# Mutating a nanobody against a DUF86 protein

The target, a DUF86 domain-containing protein from Campylobacterota: MYDKEIVIDLLHHMIDATEKILHRNRDICSIDDYLQDDNSLMLLDSICMQLIAIGEAVKKIDKETDKKLFKNYTTIPWREVAGMRDILSHHYFDLNAEVVYEVTTEHILNLQTVLKEILNDYP

The starting nanobody: DVQLQESGGGLVQAGGSLRLSCAASGSISSFDITGWWRQAPGKEREFVARILRNGGTYLADSVKGRFTISIDSAENTLALQMNRLKPEDTAVYYCFAYKDDVYWGQGTQVTVSS

Predicted starting complex, target first:
């Protein structure tokens, strides 16, 4: 049996991270906006760190629940989320910017929605 | 509490057009991000388009060139103009808005017949 309080805390941490991402990304109109200057690159890096933290939390929840929690929420590619650290690289800012822009623009809202659904469904 | 209500869905033949609207209980232009997602039966929710407060737009590759997203300040609505519709565009379309929290509409059905 897994510790429900640990899982709930990790889910809240993930939701907080998605909120930080949405907020930080609110003025980003294009991939190039991440790459304009040192402040933009720092913003990109901060978003990367939040995405990596979400992926690590997925791995921890899968370990705590013997992969049973997320299996019922099939609209999220949890394996890709968990692999975020492997996808992102500090040596390839242009590639990271492309990945981050797609994830933050096309996927992060659905992820947050599903995480809130998991919390509401959680016994 | 923010309430979002979609309208403009319906049945249309392939190649046709529809215009979806999303009304908010508050000012639609006050949100940081507004946009549209869609979900076909048995499929993942799919991003369609979003518009930022500063006017920046982004559309998914699958709808780029066919769909246009805009805010109508006079009507206080978010709009999605959908042209050259295809059967694969058939889905429930959801409006969303973000400011401090994410709000979703109830969805409107779009059905594109061949």
């Amino acid at each position: 049996m897994y510790d429900k309080e640990i899982v709930i805390d990790l889910l809240h941490h993930m939701i907080d991270a998605t909120e930080k991402i949405l907020h930080r990304n609110r003025d980003i109109c294009s991939i190039d906006d991440y790459l304009q200057d040192d402040n933009s690159l720092m913003l990109l890096d901060s978003i990367c760190m939040q995405l990596i933290a979400i992926g690590e939390a997925v791995k921890k929840i899968d370990k705590e629940t013997d992969k049973k929690l997320f299996k019922n929420y099939t609209t999220i590619p949890w394996r890709e989320v968990a692999g975020m650290r492997d996808i992102l690289s500090h040596h390839y800012f242009d590639l990271n910017a492309e990945v981050v822009y797609e994830v933050t623009t096309e996927h992060i809202l659905n992820l947050q929605t599903v995480l809130k659904e998991i919390l509401n469904d959680y016994p | 509490d923010v309430q979002l209500q979609e309208s403009g869905g319906g049945l249309v033949q392939a190649g046709g057009s529809l215009r979806l609207s999303c009304a908010a209980s508050g000012s639609i232009s006050s949100f940081d991000i507004t946009g549209w997602w869609r979900q076909a039966p048995g499929k993942e929710r799919e991003f369609v388009a979003r518009i930022l407060r500063n006017g920046g737009t982004y559309l998914a590759d699958s709808v780029k060139g066919r769909f246009t997203i805009s805010i109508d300040s006079a009507e206080n609505t978010l709009a999605l103009q959908m042209n050259r519709l295809k059967p694969e565009d058939t889905a429930v379309y959801y409006c969303f808005a973000y400011k401090d929290d994410v709000y979703w509409g109830q969805g409107t059905q779009v059905t594109v017949s061949s």

The site is mostly helical, with target Glu19, Leu22 and Arg26 on one stretch and Tyr101 to Glu117 on another. Target loops add Asp27 to Cys29, Thr74 and Thr75. The nanobody meets this surface with its framework and its three binding loops, CDR1, CDR2 and CDR3.

Every structure and binding effect here is computed, not measured. Numbering runs sequentially along each chain, without an antibody scheme. All mutations are in the nanobody, and each variant is compared with its parent, the best design so far.

## 1. Lys99 to Tyr

Problem: Lys99, in CDR3, has no steady contact with the target. Predict the outcome of Lys99 to Tyr on complex formation.

Solution: Complex formation is predicted to be disfavoured, so the parent stays. The variant cannot be placed reliably on the target, and the contacts do not explain why.

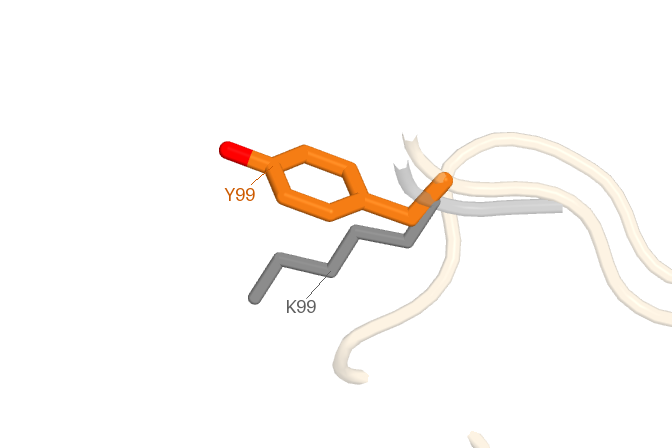
Lys99 to Tyr on the parent's pose, with the old side chain gray, the new one orange, and no target residue (otherwise blue) near enough to draw. The close-ups each come from a single predicted structure, whose polar contacts are dashed; the text counts only contacts that most of the models share.

## 2. Val102 to Ile

Problem: Val102, in CDR3, rests against target Leu109. Would Val102 to Ile hurt binding?

Solution: Yes, it is predicted to hurt, and no dependable pose emerges. Isoleucine is only one carbon larger, so the fit may already be snug.

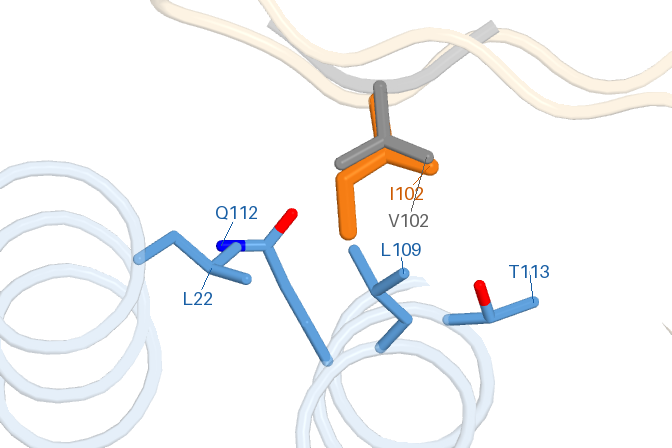
Val102 to Ile, with target Leu22, Leu109, Gln112 and Thr113.

## 3. Asp32 to Leu

Problem: Asp32, in CDR1, lies against target Arg26. What happens to binding in the Asp32 to Leu variant?

Solution: It likely goes down, and the pose becomes uncertain. Leucine gives up a negative charge that may complement the arginine.

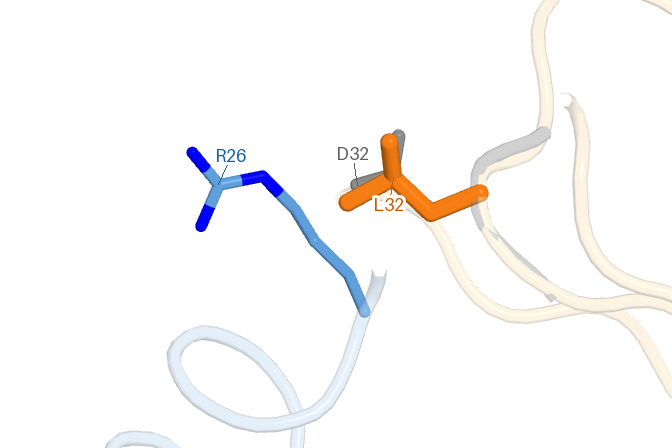
Asp32 to Leu on the parent's pose, with target Arg26.

## 4. Arg50 to Asp

Problem: Arg50, in CDR2, hydrogen-bonds to target Tyr101 and the backbone of target Ile28, and leans on target Thr105. Is binding lost with Arg50 to Asp?

Solution: Yes, predicted binding declines, with no clear placement. Aspartate is short and oppositely charged, so it probably cannot span these partners.

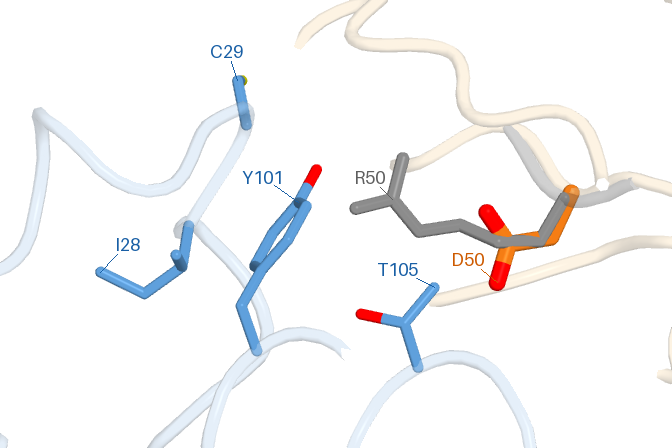
Arg50 to Asp on the parent's pose, with target Ile28, Cys29, Tyr101 and Thr105.

## 5. Tyr98 to Arg

Problem: Tyr98, in CDR3, hydrogen-bonds to target Glu19 and presses against both it and target Leu22. Estimate whether Tyr98 to Arg improves, impairs or maintains binding.

Solution: It likely impairs binding, leaving the pose unresolved. Arginine could pair with the glutamate, but may replace the ring poorly against the leucine.

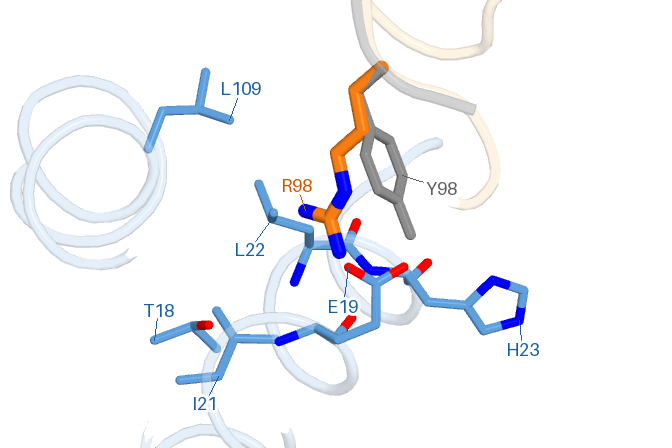
Tyr98 to Arg on the parent's pose, with target residues including Glu19, Leu22 and Leu109.

## 6. Asp101 to Glu

Problem: Asp101, in CDR3, forms a salt bridge with target Lys116. Predict the outcome of Asp101 to Glu on complex formation.

Solution: Complex formation is predicted to be strongly favoured, and this variant becomes the parent. The salt bridge disappears and Glu101 only grazes target Glu19, while the nanobody's Tyr98 gains contact with target His23. The longer side chain may let CDR3 settle differently, though these contacts hardly explain so large a gain.

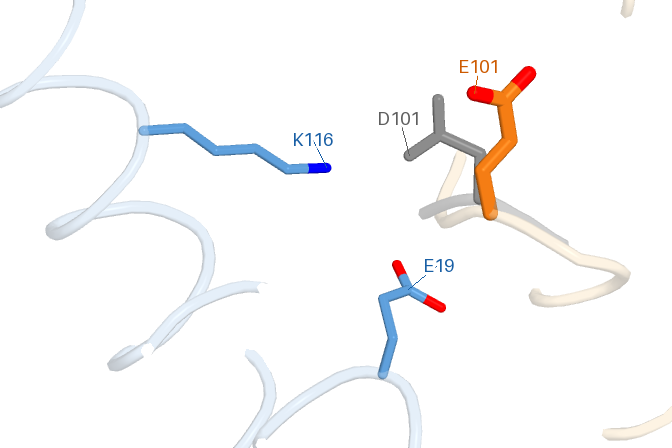
Asp101 to Glu, with target Glu19 and Lys116.

## 7. Lys99 to Tyr, with Glu101

Problem: In the new parent, Lys99 still lacks a steady target partner. Would Lys99 to Tyr hurt binding here?

Solution: Yes, it is predicted to hurt badly, again without a reliable pose. The same direction in two parents suggests an indirect role for lysine, perhaps in shaping CDR3.

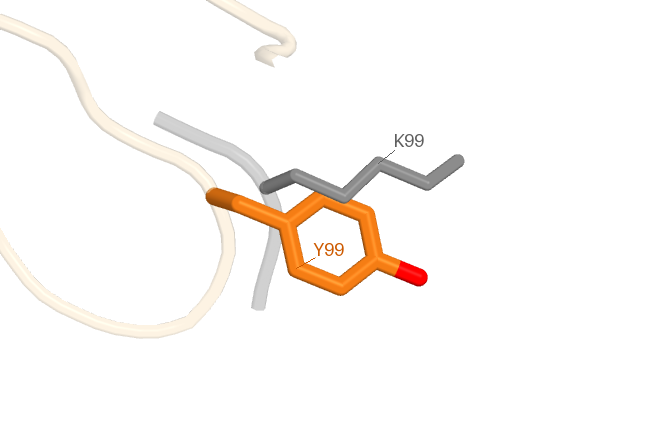
Lys99 to Tyr, with no target residue close enough to draw.

## 8. Arg50 to Met

Problem: Arg50 retains its hydrogen bonds to target Ile28 and Tyr101 and its contact with target Thr105. What happens to binding in the Arg50 to Met variant?

Solution: It likely falls steeply, and the placement is doubtful. Methionine offers a long chain but no hydrogen-bond donor, which suggests that packing alone is insufficient.

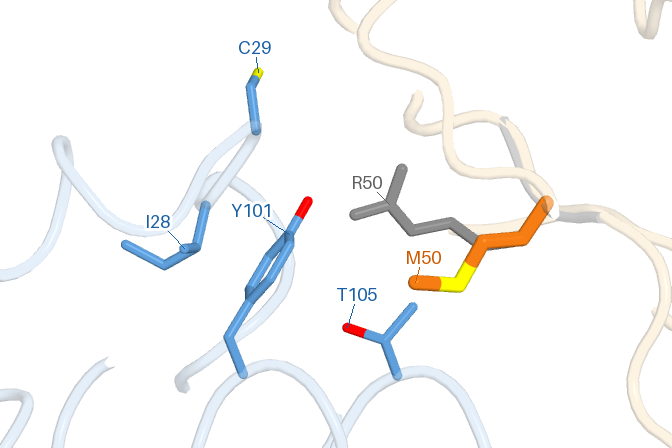
Arg50 to Met on the parent's pose, with target Ile28, Cys29, Tyr101 and Thr105.

## 9. Val102 to Pro

Problem: Val102 still sits against target Leu109. Is binding lost with Val102 to Pro?

Solution: Yes, predicted binding declines sharply, and no convincing pose is found. Proline constrains the backbone and removes its amide hydrogen. Together with the isoleucine variant, this suggests that valine's particular shape matters.

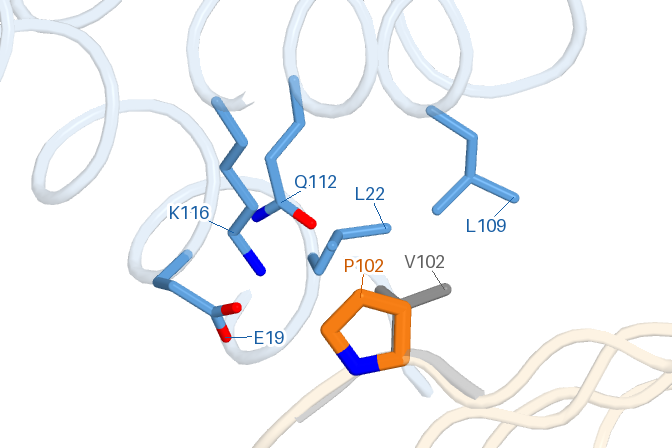
Val102 to Pro on the parent's pose, with target residues including Leu22, Leu109 and Gln112.

## 10. Arg50 to Lys

Problem: Arg50 carries a positive charge as it reaches target Ile28, Tyr101 and Thr105. Estimate whether Arg50 to Lys improves, impairs or maintains binding.

Solution: It likely impairs binding greatly, with no settled pose. Lysine keeps the charge, so all three substitutions point to arginine's reach and its flat, hydrogen-bonding guanidinium group.

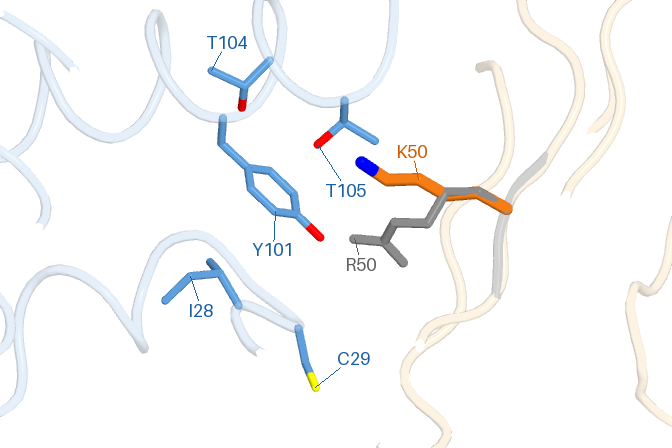
Arg50 to Lys on the parent's pose, with target residues including Ile28, Tyr101 and Thr105.

## 11. Gly56 to Ser

Problem: Gly56, in CDR2, just brushes target Cys29. Predict the outcome of Gly56 to Ser on complex formation.

Solution: Complex formation is predicted to be strongly disfavoured, and the pose is unclear. Glycine permits backbone angles that other residues resist, and this loop may need them.

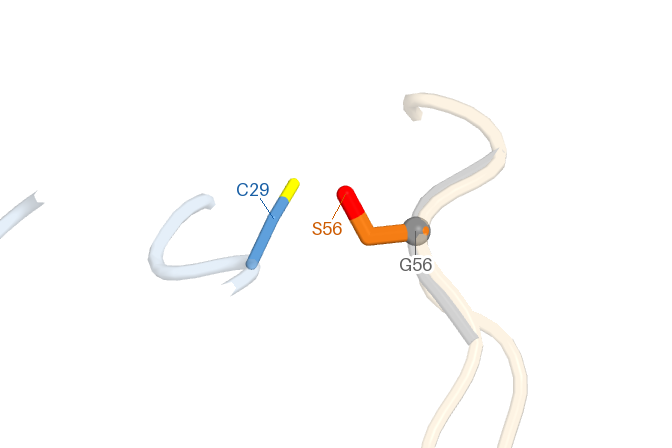
Gly56 to Ser on the parent's pose, with target Cys29.

## 12. Gly56 to Ala

Problem: The parent keeps Gly56 at the edge of target Cys29. Would Gly56 to Ala hurt binding?

Solution: Yes, it is predicted to hurt severely, with no trustworthy placement. Even a methyl group is costly, so serine's hydroxyl was probably not the main difficulty.

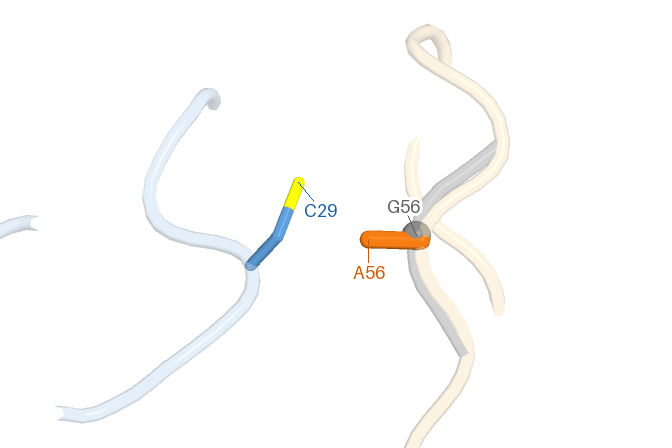
Gly56 to Ala on the parent's pose, with target Cys29.

## 13. Leu52 to Tyr

Problem: Leu52, in CDR2, nestles against target Arg26, Asp27, Ile28 and Cys29. What happens to binding in the Leu52 to Tyr variant?

Solution: It likely drops a long way, and the pose is lost to uncertainty. A long, rigid ring may fit this target loop less well than a compact, branched chain.

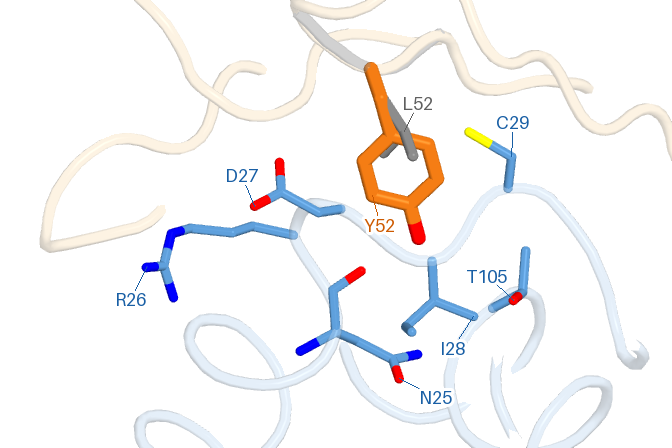
Leu52 to Tyr on the parent's pose, with target residues including Arg26, Asp27, Ile28 and Cys29.

## 14. Ile33 to Val

Problem: Ile33, in CDR1, makes only glancing contact with target Leu22. Is binding lost with Ile33 to Val?

Solution: Yes, predicted binding declines greatly, without a dependable pose. Shortening the side chain may put the target out of reach, though so faint a contact explains little.

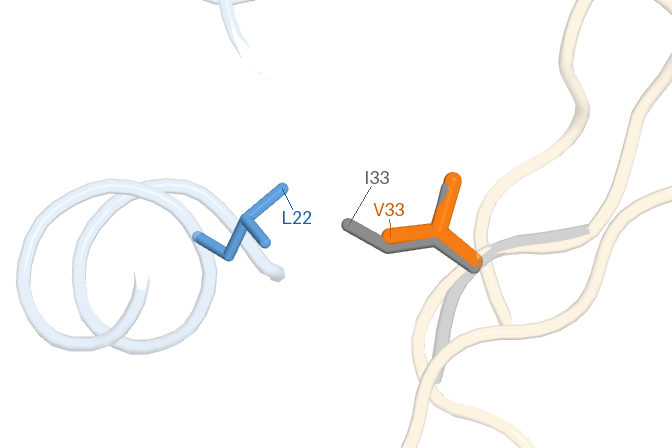
Ile33 to Val on the parent's pose, with target Leu22.

## 15. Leu52 to Gln

Problem: Leu52 still lies along target Arg26 to Cys29. Estimate whether Leu52 to Gln improves, impairs or maintains binding.

Solution: It likely impairs binding heavily, and no firm placement emerges. Glutamine is similar in size but polar. With the tyrosine result, this suggests a preference for a compact, nonpolar side chain.

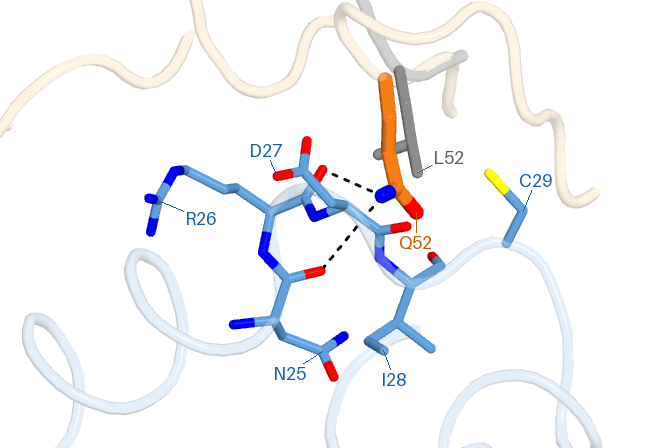
Leu52 to Gln, with target Asn25, Arg26, Asp27, Ile28 and Cys29.

## 16. Ile33 to Gln

Problem: Ile33 remains in marginal contact with target Leu22. Predict the outcome of Ile33 to Gln on complex formation.

Solution: Complex formation is predicted to be favoured, and this variant becomes the parent. Gln33 now lies against target Leu109. In the framework, Glu44 gains packing and a hydrogen bond with target Thr74, and Arg45 hydrogen-bonds to target Asn110. Meanwhile, the nanobody's Trp37 leaves target Glu106 and Leu109, and its Arg50 loses the bond to target Tyr101. Glutamine's longer reach may shift how the nanobody sits, which would also fit the result with the shorter valine.

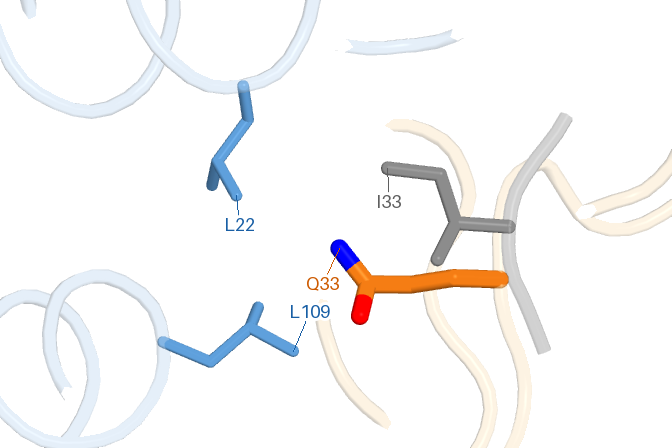
Ile33 to Gln, with target Leu22 and Leu109.

## 17. Phe96 to Trp

Problem: Phe96, in CDR3, also rests on target Leu109. Would Phe96 to Trp hurt binding?

Solution: Yes, it is predicted to hurt. Trp96 still contacts target Leu109, and the nanobody's Arg50 regains its bond to target Tyr101. However, its Gln33 loses target Leu109, and its Glu44 stops packing against target Thr74. The larger ring may crowd out glutamine.

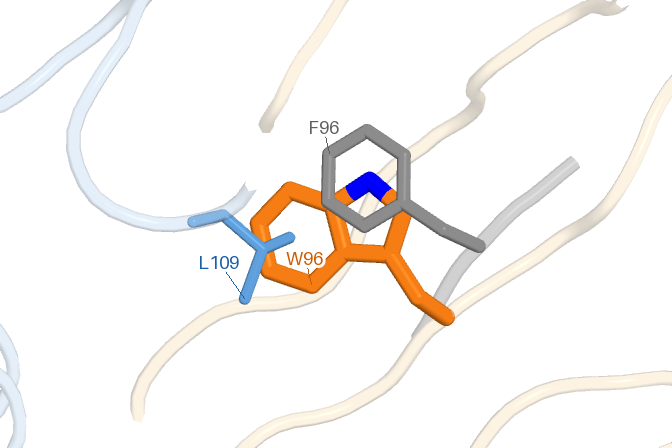
Phe96 to Trp, with target Leu109.

## 18. Gly56 to Phe

Problem: In this parent too, Gly56 only skims target Cys29. What happens to binding in the Gly56 to Phe variant?

Solution: It likely goes far down, so the parent stays. Phe56 does pack against target Cys29, while the nanobody's Trp37 meets target Glu106 and His107 and its Arg50 bonds to target Tyr101. But its Gln33 loses target Leu109, and its Glu44 lets go of target Thr74. As with serine and alanine, a side chain here may distort CDR2.

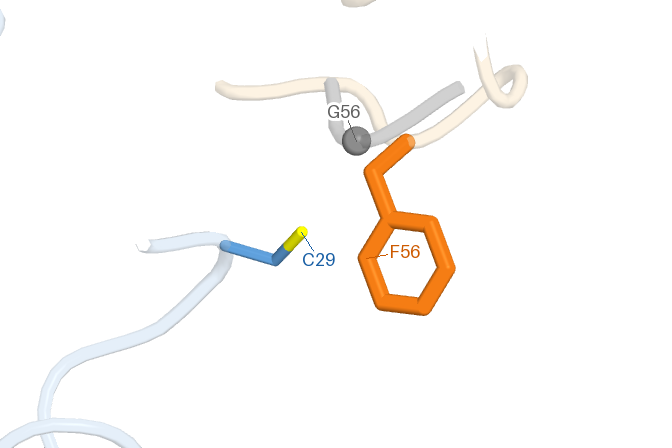
Gly56 to Phe, with target Cys29.

## The resulting design

The best design is variant 16, which carries Asp101 to Glu and Ile33 to Gln: DVQLQESGGGLVQAGGSLRLSCAASGSISSFDQTGWWRQAPGKEREFVARILRNGGTYLADSVKGRFTISIDSAENTLALQMNRLKPEDTAVYYCFAYKDEVYWGQGTQVTVSS

It is predicted to bind far better than the starting nanobody, although its modelled interface is only moderately certain.

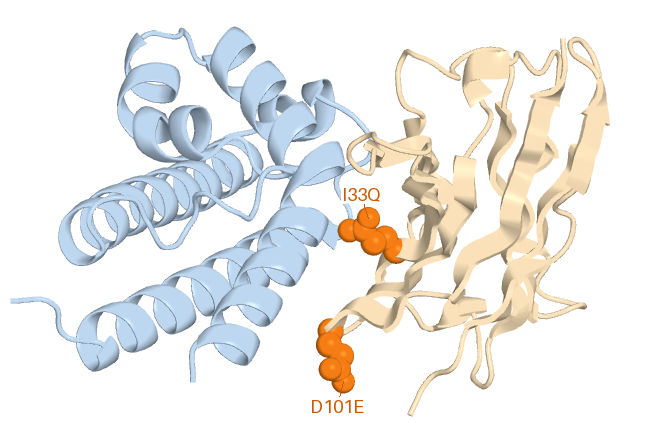
The whole final complex, with the target pale blue, the nanobody pale orange and the changed side chains as orange spheres.

## What the target wants from a binder

The predictions favour a close fit around target Leu109, supplied by the nanobody's Gln33, Phe96, Tyr98 and Val102. That means a long side chain at 33, a single ring at 96 and a small branched one at 102. Tyrosine at 98 also covers target Leu22 and hydrogen-bonds to target Glu19. At nanobody position 101, glutamate is preferred to aspartate, even without the salt bridge.

In CDR2, the predictions favour arginine at 50, against target Thr105, compact nonpolar leucine at 52, against target Cys29, and glycine at 56. The final model also has hydrogen bonds from the nanobody's Tyr58, Asn54, Glu44 and Arg45 to target Glu106, the Asp27 backbone, Thr74 and Asn110, respectively. Its Trp37 and Phe47 add packing, but none of these six positions was mutated.

The predictions argue against extra bulk around target Leu109, proline at nanobody position 102, and replacing the nanobody's Arg50, Leu52 or Gly56. They also disfavour leucine at its position 32, valine at 33 and tyrosine at 99. A new contact is not enough by itself, since the variants that restore Arg50's bond to target Tyr101 are both predicted to bind less well.